# Shaping a nanobody against Darcynin

The target is Darcynin, from Pseudomonadota: MNTAPETVTLFMLVKANRSWLDASADERQRNIATHLAPLLTQYEGALRLRYFDTEFYSARISDIWIWEAANHAVWQGFTEALRDTPFWNDFFEIKEILQGVEAQHL

The starting nanobody, numbered sequentially rather than by an antibody scheme: QVQLVETGGGLVQPGGSLRLSCTASGFTVSSYIMTWYRQAPGKQRELVAVIFPLNLYINYTDSVRGRFTISRDNTKNMVYLQMNSLKPEDTAVYYCNVQSSDSWGQGTQVTVSS

Predicted structure:
């Protein structure tokens, strides 16, 4: 019987925009420090990111950000904050956000 | 099974250097945010360094900035903490962790004293 808190897994399929592709390493670091890192700290323990670079496999999707959130409220709060940052509307185009559950071993 | 094993700690004089290693199994360090924490006796565990996938973001707590360097070797599935110019206040058990994990290893003791 599963007694762990139910988590939600979100697959955020994105395409990097020119504003991100043309940014220097220093500019990327500053934007992460300003906008993303504080949110990840705020949700420490409740939200985890797994990142895949997919640009060599898809012209439409350059990256997949897989988020493991403790529950739907965490996901809603995080995305509400993320939408106010350049990561949502400037640096990346959000093509799709999929929710899934881990498949059981066959 | 996710496991993290810290090694490389020891006794060192002030001004000395150590390189800590974190061996990961059960997951691939290259796709996750990886961190080093430390805990001195009687204190809460504190963040020391963080590294994002593709090295997109690397940061340090102020007390170690310029002295410590976090890095990783994706081919060996390992994360490192190069610690230079060590001071007595760096004495602590050091832990690596994958972002937001509640699972902790045993850590590796670093002791800086004359």
């Amino acid at each position: 019987m599963n007694t762990a808190p139910e988590t939600v897994t979100l697959f955020m399929l994105v395409k990097a925009n020119r504003s991100w592709l043309d940014a220097s390493a220093d500019e990327r670091q500053r934007n992460i420090a300003t906008h993303l890192a504080p949110l990840l700290t705020q949700y420490e323990g409740a939200l985890r990111l797994r990142y895949f670079d997919t640009e060599f496999y898809s012209a439409r999707i350059s990256d997949i950000w897989i988020w493991e959130a403790a529950n739907h409220a965490v996901w809603q709060g995080f995305t509400e904050a993320l939408r106010d940052t350049p990561f949502w509307n400037d640096f990346f185009e959000i093509k799709e956000i999929l929710q899934g559950v881990e498949a059981q071993h066959l | 099974q996710v496991q993290l094993v810290e090694t490389g700690g020891g006794l060192v004089q002030p001004g000395g250097s150590l390189r800590l290693s974190c061996t990961a199994s059960g997951f691939t360090v290259s796709s996750y945010i990886m961190t080093w924490y430390r805990q001195a006796p009687g204190k809460q565990r504190e963040l020391v360094a963080v590294i994002f996938p593709l090295n997109l973001y690397i940061n340090y707590t102020d007390s170690v900035r310029g002295r410590f360097t976090i890095s990783r070797d994706n081919t060996k599935n390992m994360v490192y903490l190069q610690m230079n110019s060590l001071k007595p206040e760096d004495t602590a058990v050091y832990y690596c962790n994958v972002q937001s994990s509640d699972s902790w290893g045993q850590g590796t003791q670093v002791t800086v004293s004359s």

All structures and binding changes here are computer predictions, not laboratory measurements.

## The binder's CDR2

Round 1. Is L54→A likely to make the binder stickier toward the target?

Result: Yes, likely much stickier, and it becomes the incumbent. L54 rests against the target's strand residue Y51, which alanine only grazes. However, the binder's L56 now packs on Y51, and its S31 on target F52. Trimming the side chain may let its neighbors settle against the strand.

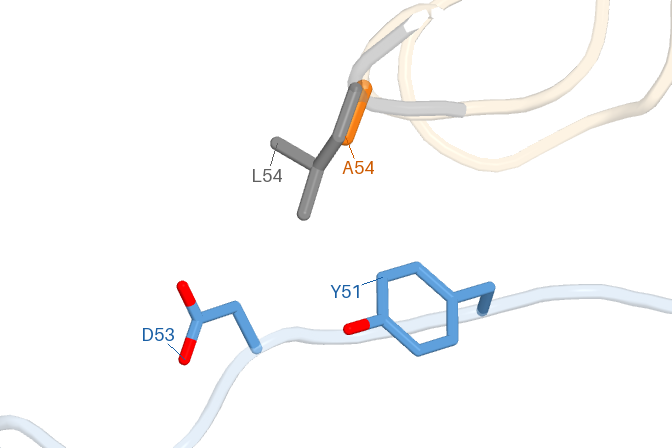
L54→A near target Y51 and D53, with the old side chain gray, the new one orange and target residues blue. Dashes in these pictures mark polar contacts in a single prediction; the text follows the consensus of the predictions, so the two can differ.

Round 2. Can a variant with P53→I, L56→T, Y57→N and I58→W out-bind the incumbent?

Result: No, it is predicted to fall far short. In the incumbent, P53 and L56 touch target Y51, while Y57 and I58 engage a target helix. The variant has no reliable pose, and the four effects cannot be separated.

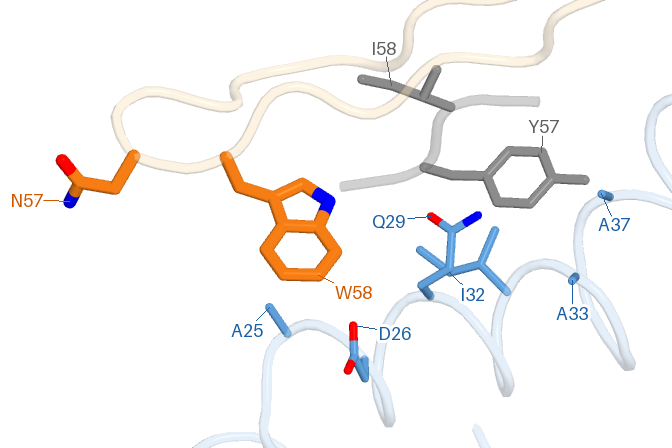
Y57→N and I58→W, overlaid on the incumbent's pose, near target Q29, I32, A33 and A37.

Round 3. What does Y57→N alone do to affinity?

Result: It sharply reduces predicted affinity. The tyrosine lies across Q29, I32, A33 and A37 of the target helix, and with asparagine no trustworthy pose emerges. A short polar group is probably poor cover for this largely nonpolar surface.

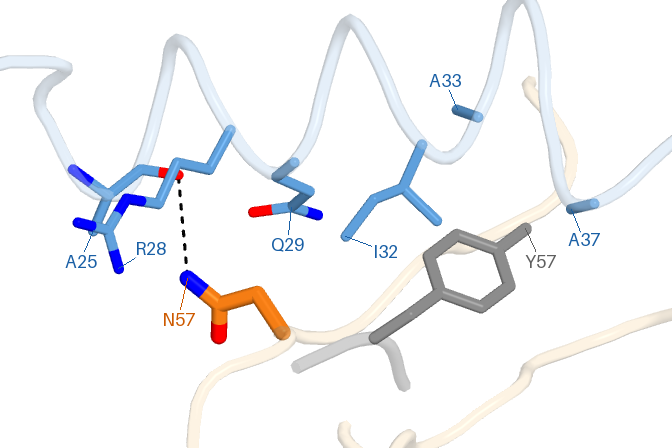
Y57→N beside target Q29, I32, A33 and A37.

Round 4. Is F52→W a gain, a loss or neutral for binding?

Result: A predicted gain, and it is carried forward. The binder's F52 touches target I32 and L40. Tryptophan keeps both and adds L36, A37 and L49, so its larger ring seems to fill the hydrophobic space between helix and strand better. Elsewhere, the binder's A54 gains contact with target Y51, while its S100 loses a hydrogen bond to target L47's backbone.

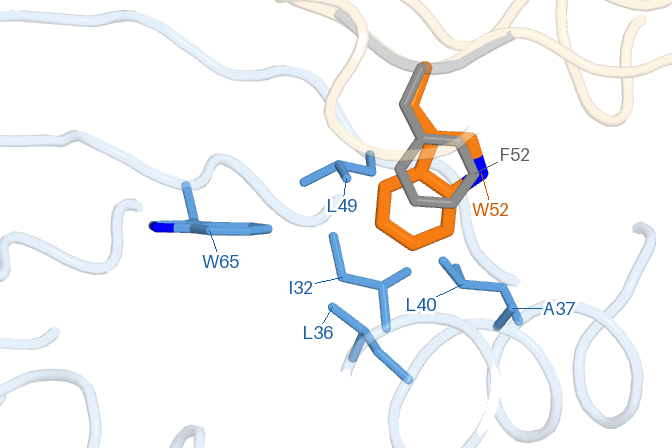
F52→W among target I32, L36, A37, L40 and L49.

## The binder's CDR3

Round 5. Does the binder hold the target better with Q99→W?

Result: Yes, binding is predicted to improve, and this is the new incumbent. Q99 hydrogen-bonds with target L47 and R48. Tryptophan gives up those bonds but packs against L40, E44, L47 and R48, and the binder's S100 regains its bond to L47's backbone. The broad ring apparently outweighs the lost bonds and the packing shed by binder Y32, W52 and A54.

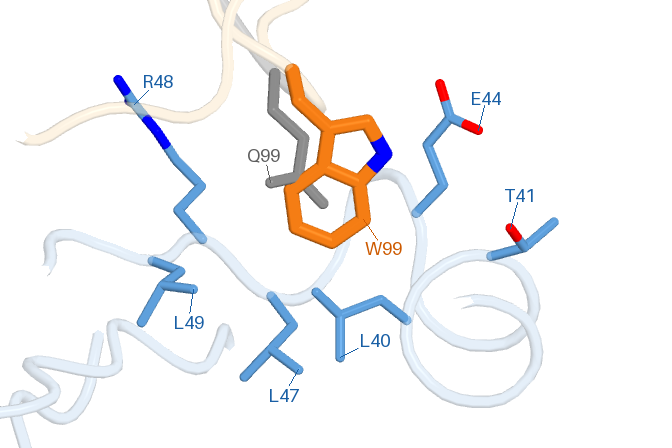
Q99→W near target L40, E44, L47 and R48.

Round 6. Is binding lost with S100→R?

Result: Yes, predicted binding declines steeply. Serine hydrogen-bonds to the backbone of target G45 and L47, where a loop enters a strand. Arginine lies along E44 through R48 without those bonds and brings its positive charge close to R48's. The binder's W99 also loses target L47 and R48. Crowding and repulsion plausibly both contribute.

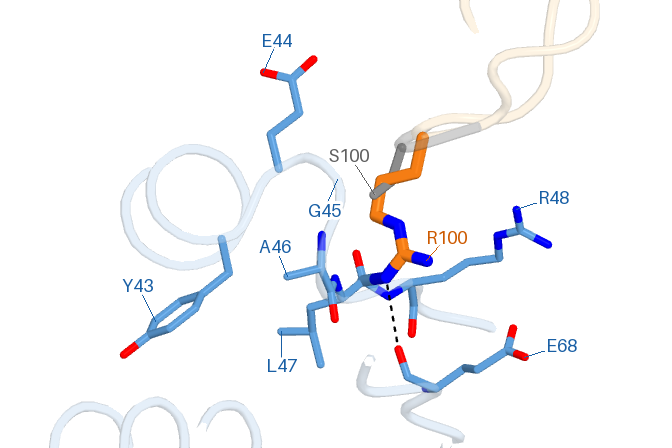
S100→R beside target E44 through R48.

Round 7. Is S103→A likely to make the binder stickier?

Result: No, binding is likely about unchanged, so the incumbent stays. Neither side chain makes lasting contact with the target, which presumably leaves little to gain or lose.

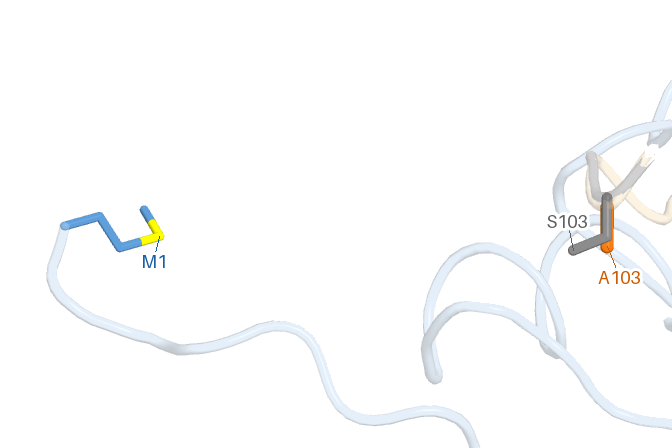
S103→A, shown with target M1.

## CDR2 and its neighboring loops

Round 8. Can the P53→S variant out-bind the incumbent?

Result: No, it falls short in the prediction. Serine touches target Y51 just as proline does, although the binder's I33 loses target L49. These contacts explain little; perhaps a small polar residue suits the aromatic neighbor less well.

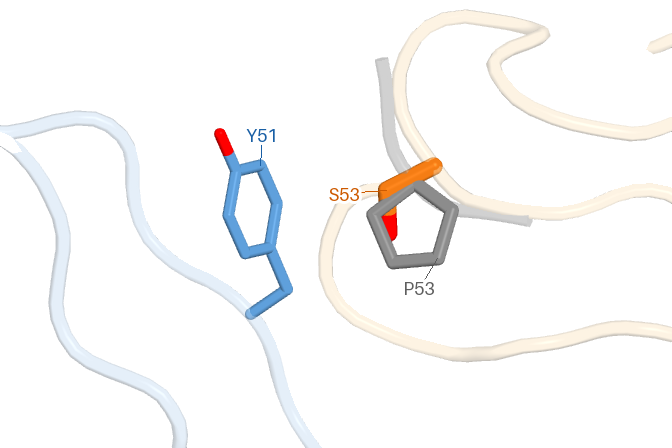
P53→S against target Y51.

Round 9. What does Y57→V do to affinity?

Result: It greatly lowers predicted affinity. No dependable pose remains to replace the tyrosine's packing along the target helix. Valine is nonpolar, so hydrophobicity alone seems insufficient here.

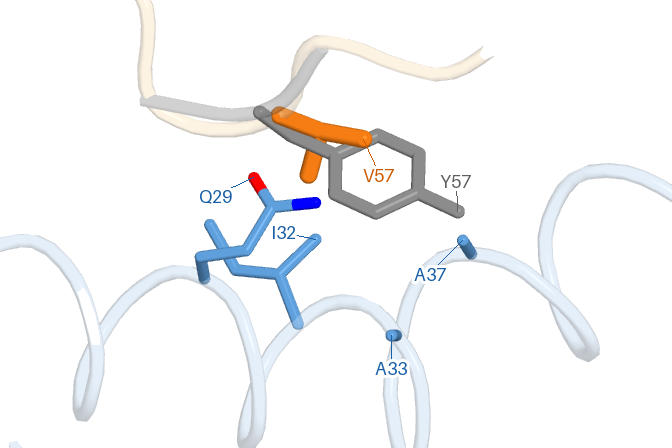
Y57→V, overlaid on the incumbent's pose, near target Q29, I32, A33 and A37.

Round 10. Taken together, are S31→N, P53→F, L56→V and D102→G a gain, a loss or neutral?

Result: A computed gain, and all four enter the incumbent. In CDR1, N31 gives up serine's contacts with target R50, keeps the backbone pairing with Y51 and adds another hydrogen bond to that backbone. F53 reaches beyond Y51 to target L49 and W65. V56 leaves Y51 for target W20, R28 and I32. Position 102, in CDR3, has no stable contact before or after. Wider nonpolar coverage may explain the gain, but no single substitution can be credited.

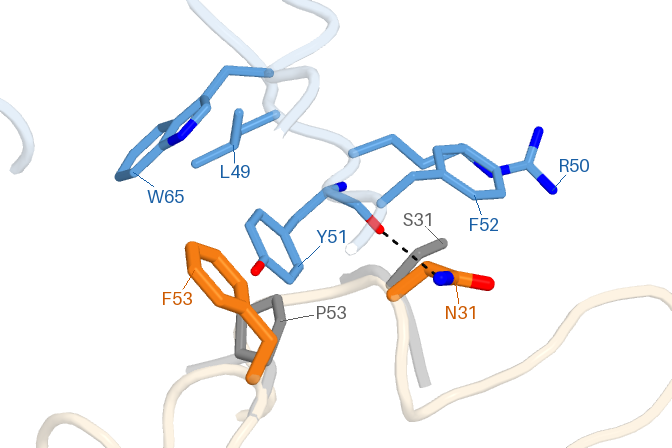
S31→N and P53→F near target L49, R50, Y51, F52 and W65.

## The target's loop and helix

Round 11. Does this incumbent bind better with S100→R?

Result: No, it is again modelled as much worse. Arginine finds a hydrogen bond to the backbone of target E68, but forfeits serine's bonds to G45 and L47 and still sits near R48. The new bond appears to be poor compensation.

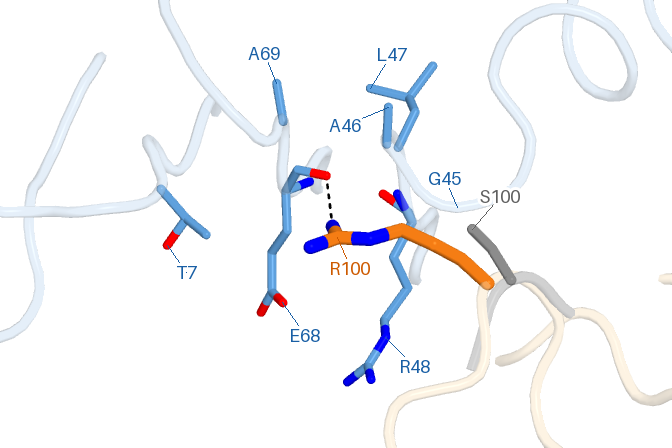
S100→R near target G45, L47, R48 and E68.

Round 12. Is binding lost with Y57→I?

Result: Yes, predicted binding drops heavily. Isoleucine keeps none of the tyrosine's steady helix contacts, and the binder's V56 loses target W20. New backbone bonds from binder S30 and F53 to target Y51 do not rescue it. The branched side chain probably cannot cover the helix as a flat ring does.

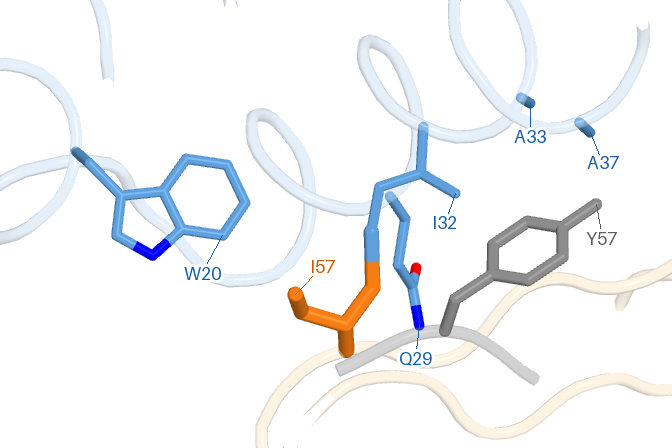
Y57→I near target W20, Q29, I32, A33 and A37.

## Across the binding surface

Round 13. Are N31→Y, F53→L, Y57→F and S100→A together likely to make the binder stickier?

Result: No, likely far less sticky. The original residues engage the target's strands, helix and loop, and the variant cannot be placed with confidence. Alanine lacks serine's hydroxyl and phenylalanine lacks tyrosine's, but neither is tested alone.

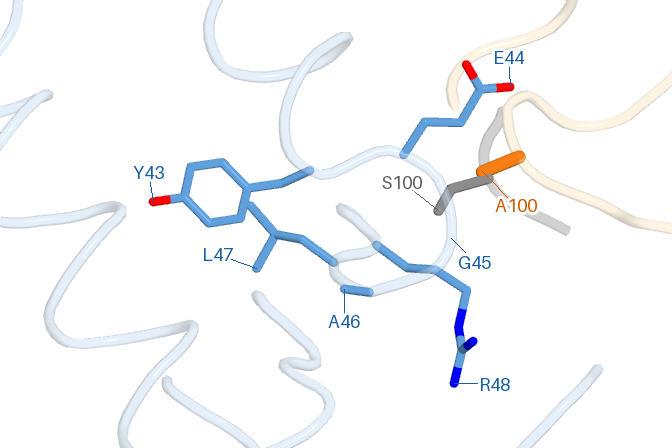
S100→A beside target Y43 through R48.

Round 14. Can a variant with Y32→L, I33→F, F53→L and Y57→F out-bind the incumbent?

Result: No, it is expected to trail badly, and its pose is uncertain. Leucines replace the rings that touch target R50 and the L49, Y51 and W65 patch, while position 33, which only brushes target L40 and L49, grows. Y57→F again comes with other changes, so the hydroxyl's importance stays open.

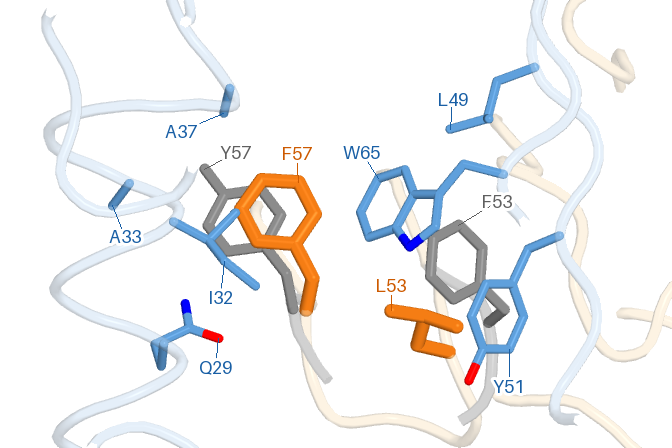
Y57→F and F53→L, overlaid on the incumbent's pose, near target I32, A33, Y51 and W65.

Round 15. What does Y57→L do to affinity?

Result: It cuts predicted affinity severely. Of the tyrosine's helix contacts, leucine retains only a faint touch on target Q29. The binder shifts, and its W52 loses target I32 and A37 while gaining L49. This suggests that Y57 also helps seat its neighbors.

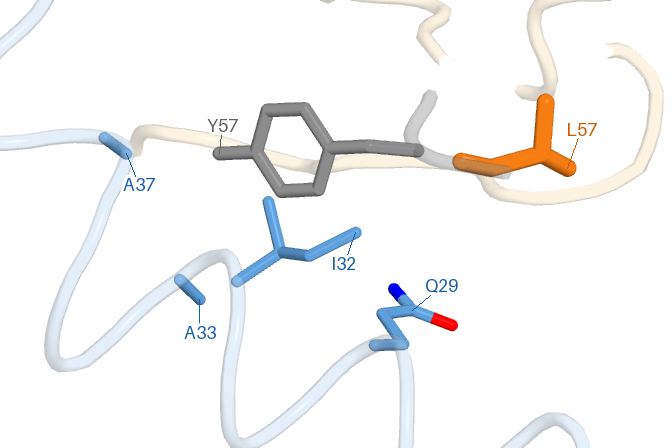
Y57→L beside target Q29, I32, A33 and A37.

Round 16. Is the combination of Y32→L, I58→R, W99→M and S100→G a gain, a loss or neutral?

Result: A large predicted loss. L32 still touches target R50, and R58 keeps the backbone bond to target Q29. Methionine, though, holds only E44 of the tryptophan's target partners, and glycine loses the bonds to G45 and L47. The binder's F53 and V56 also lose target W65 and W20, respectively. The thinner CDR3 contact is a plausible cause, though it is not isolated.

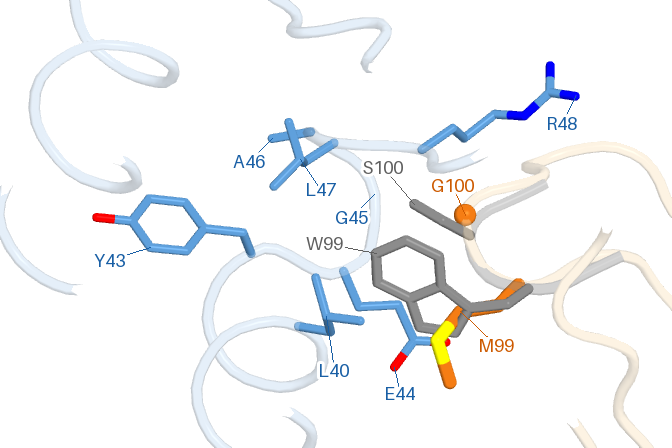
W99→M and S100→G near target L40, E44, G45, L47 and R48.

Round 17. Does the binder do better with N31→P, Y32→F, I33→L and Y57→L?

Result: No, computed binding is far worse, with no credible pose. Proline lacks a backbone NH, which could disrupt position 31's pairing with target Y51. Y57→L is already very damaging alone, so we learn little about the CDR1 substitutions.

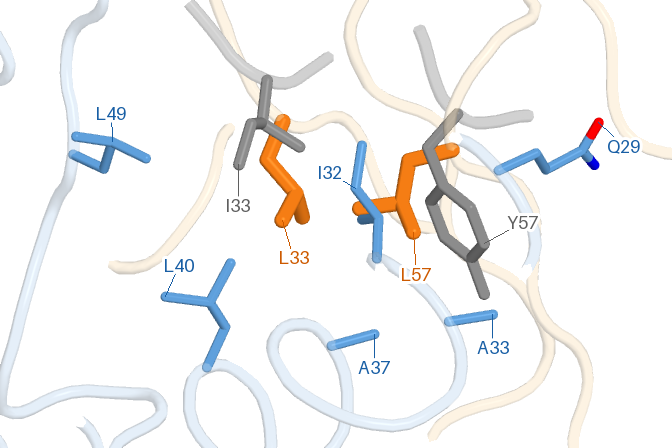
Y57→L and I33→L near target Q29, I32, A37, L40 and L49.

## What the target asks of a binder

The best design is the round 10 incumbent, predicted to bind far better than the start, with a confidently modelled interface: QVQLVETGGGLVQPGGSLRLSCTASGFTVSNYIMTWYRQAPGKQRELVAVIWFANVYINYTDSVRGRFTISRDNTKNMVYLQMNSLKPEDTAVYYCNVWSSGSWGQGTQVTVSS

It carries S31→N, F52→W, P53→F, L54→A, L56→V, Q99→W and D102→G.

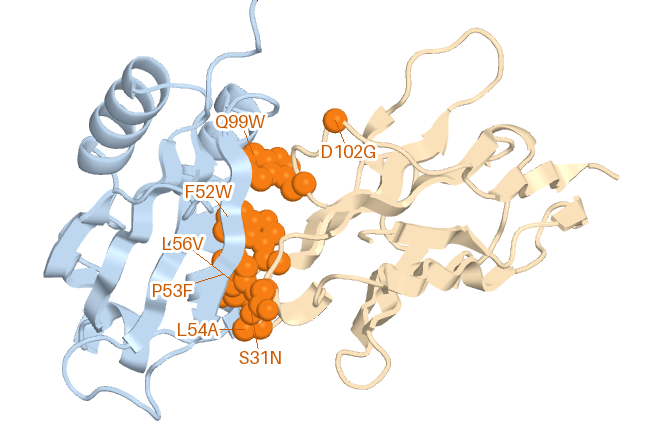
The final complex, with the target pale blue, the binder pale orange and side chains that differ from the start as orange spheres.

The predictions favor broad aromatic side chains on the target's nonpolar surfaces: binder Y57 and W52 along the helix, and W99 against target L40, E44, L47 and R48. They prefer small alanine to leucine at binder position 54. F53 on the target's strands and V56 near target W20 also fit, though they are supported only as part of a group.

Around this packing, the favored design keeps hydrogen bonds from binder N31 to target Y51, framework Y37 to target E44, and the I58 backbone to target Q29. Its small, polar S100 bonds to the backbone of target G45 and L47.

The predictions argue against asparagine or aliphatic side chains at binder position 57, serine at 53, and arginine at 100, where a bulky positive group meets the target's R48.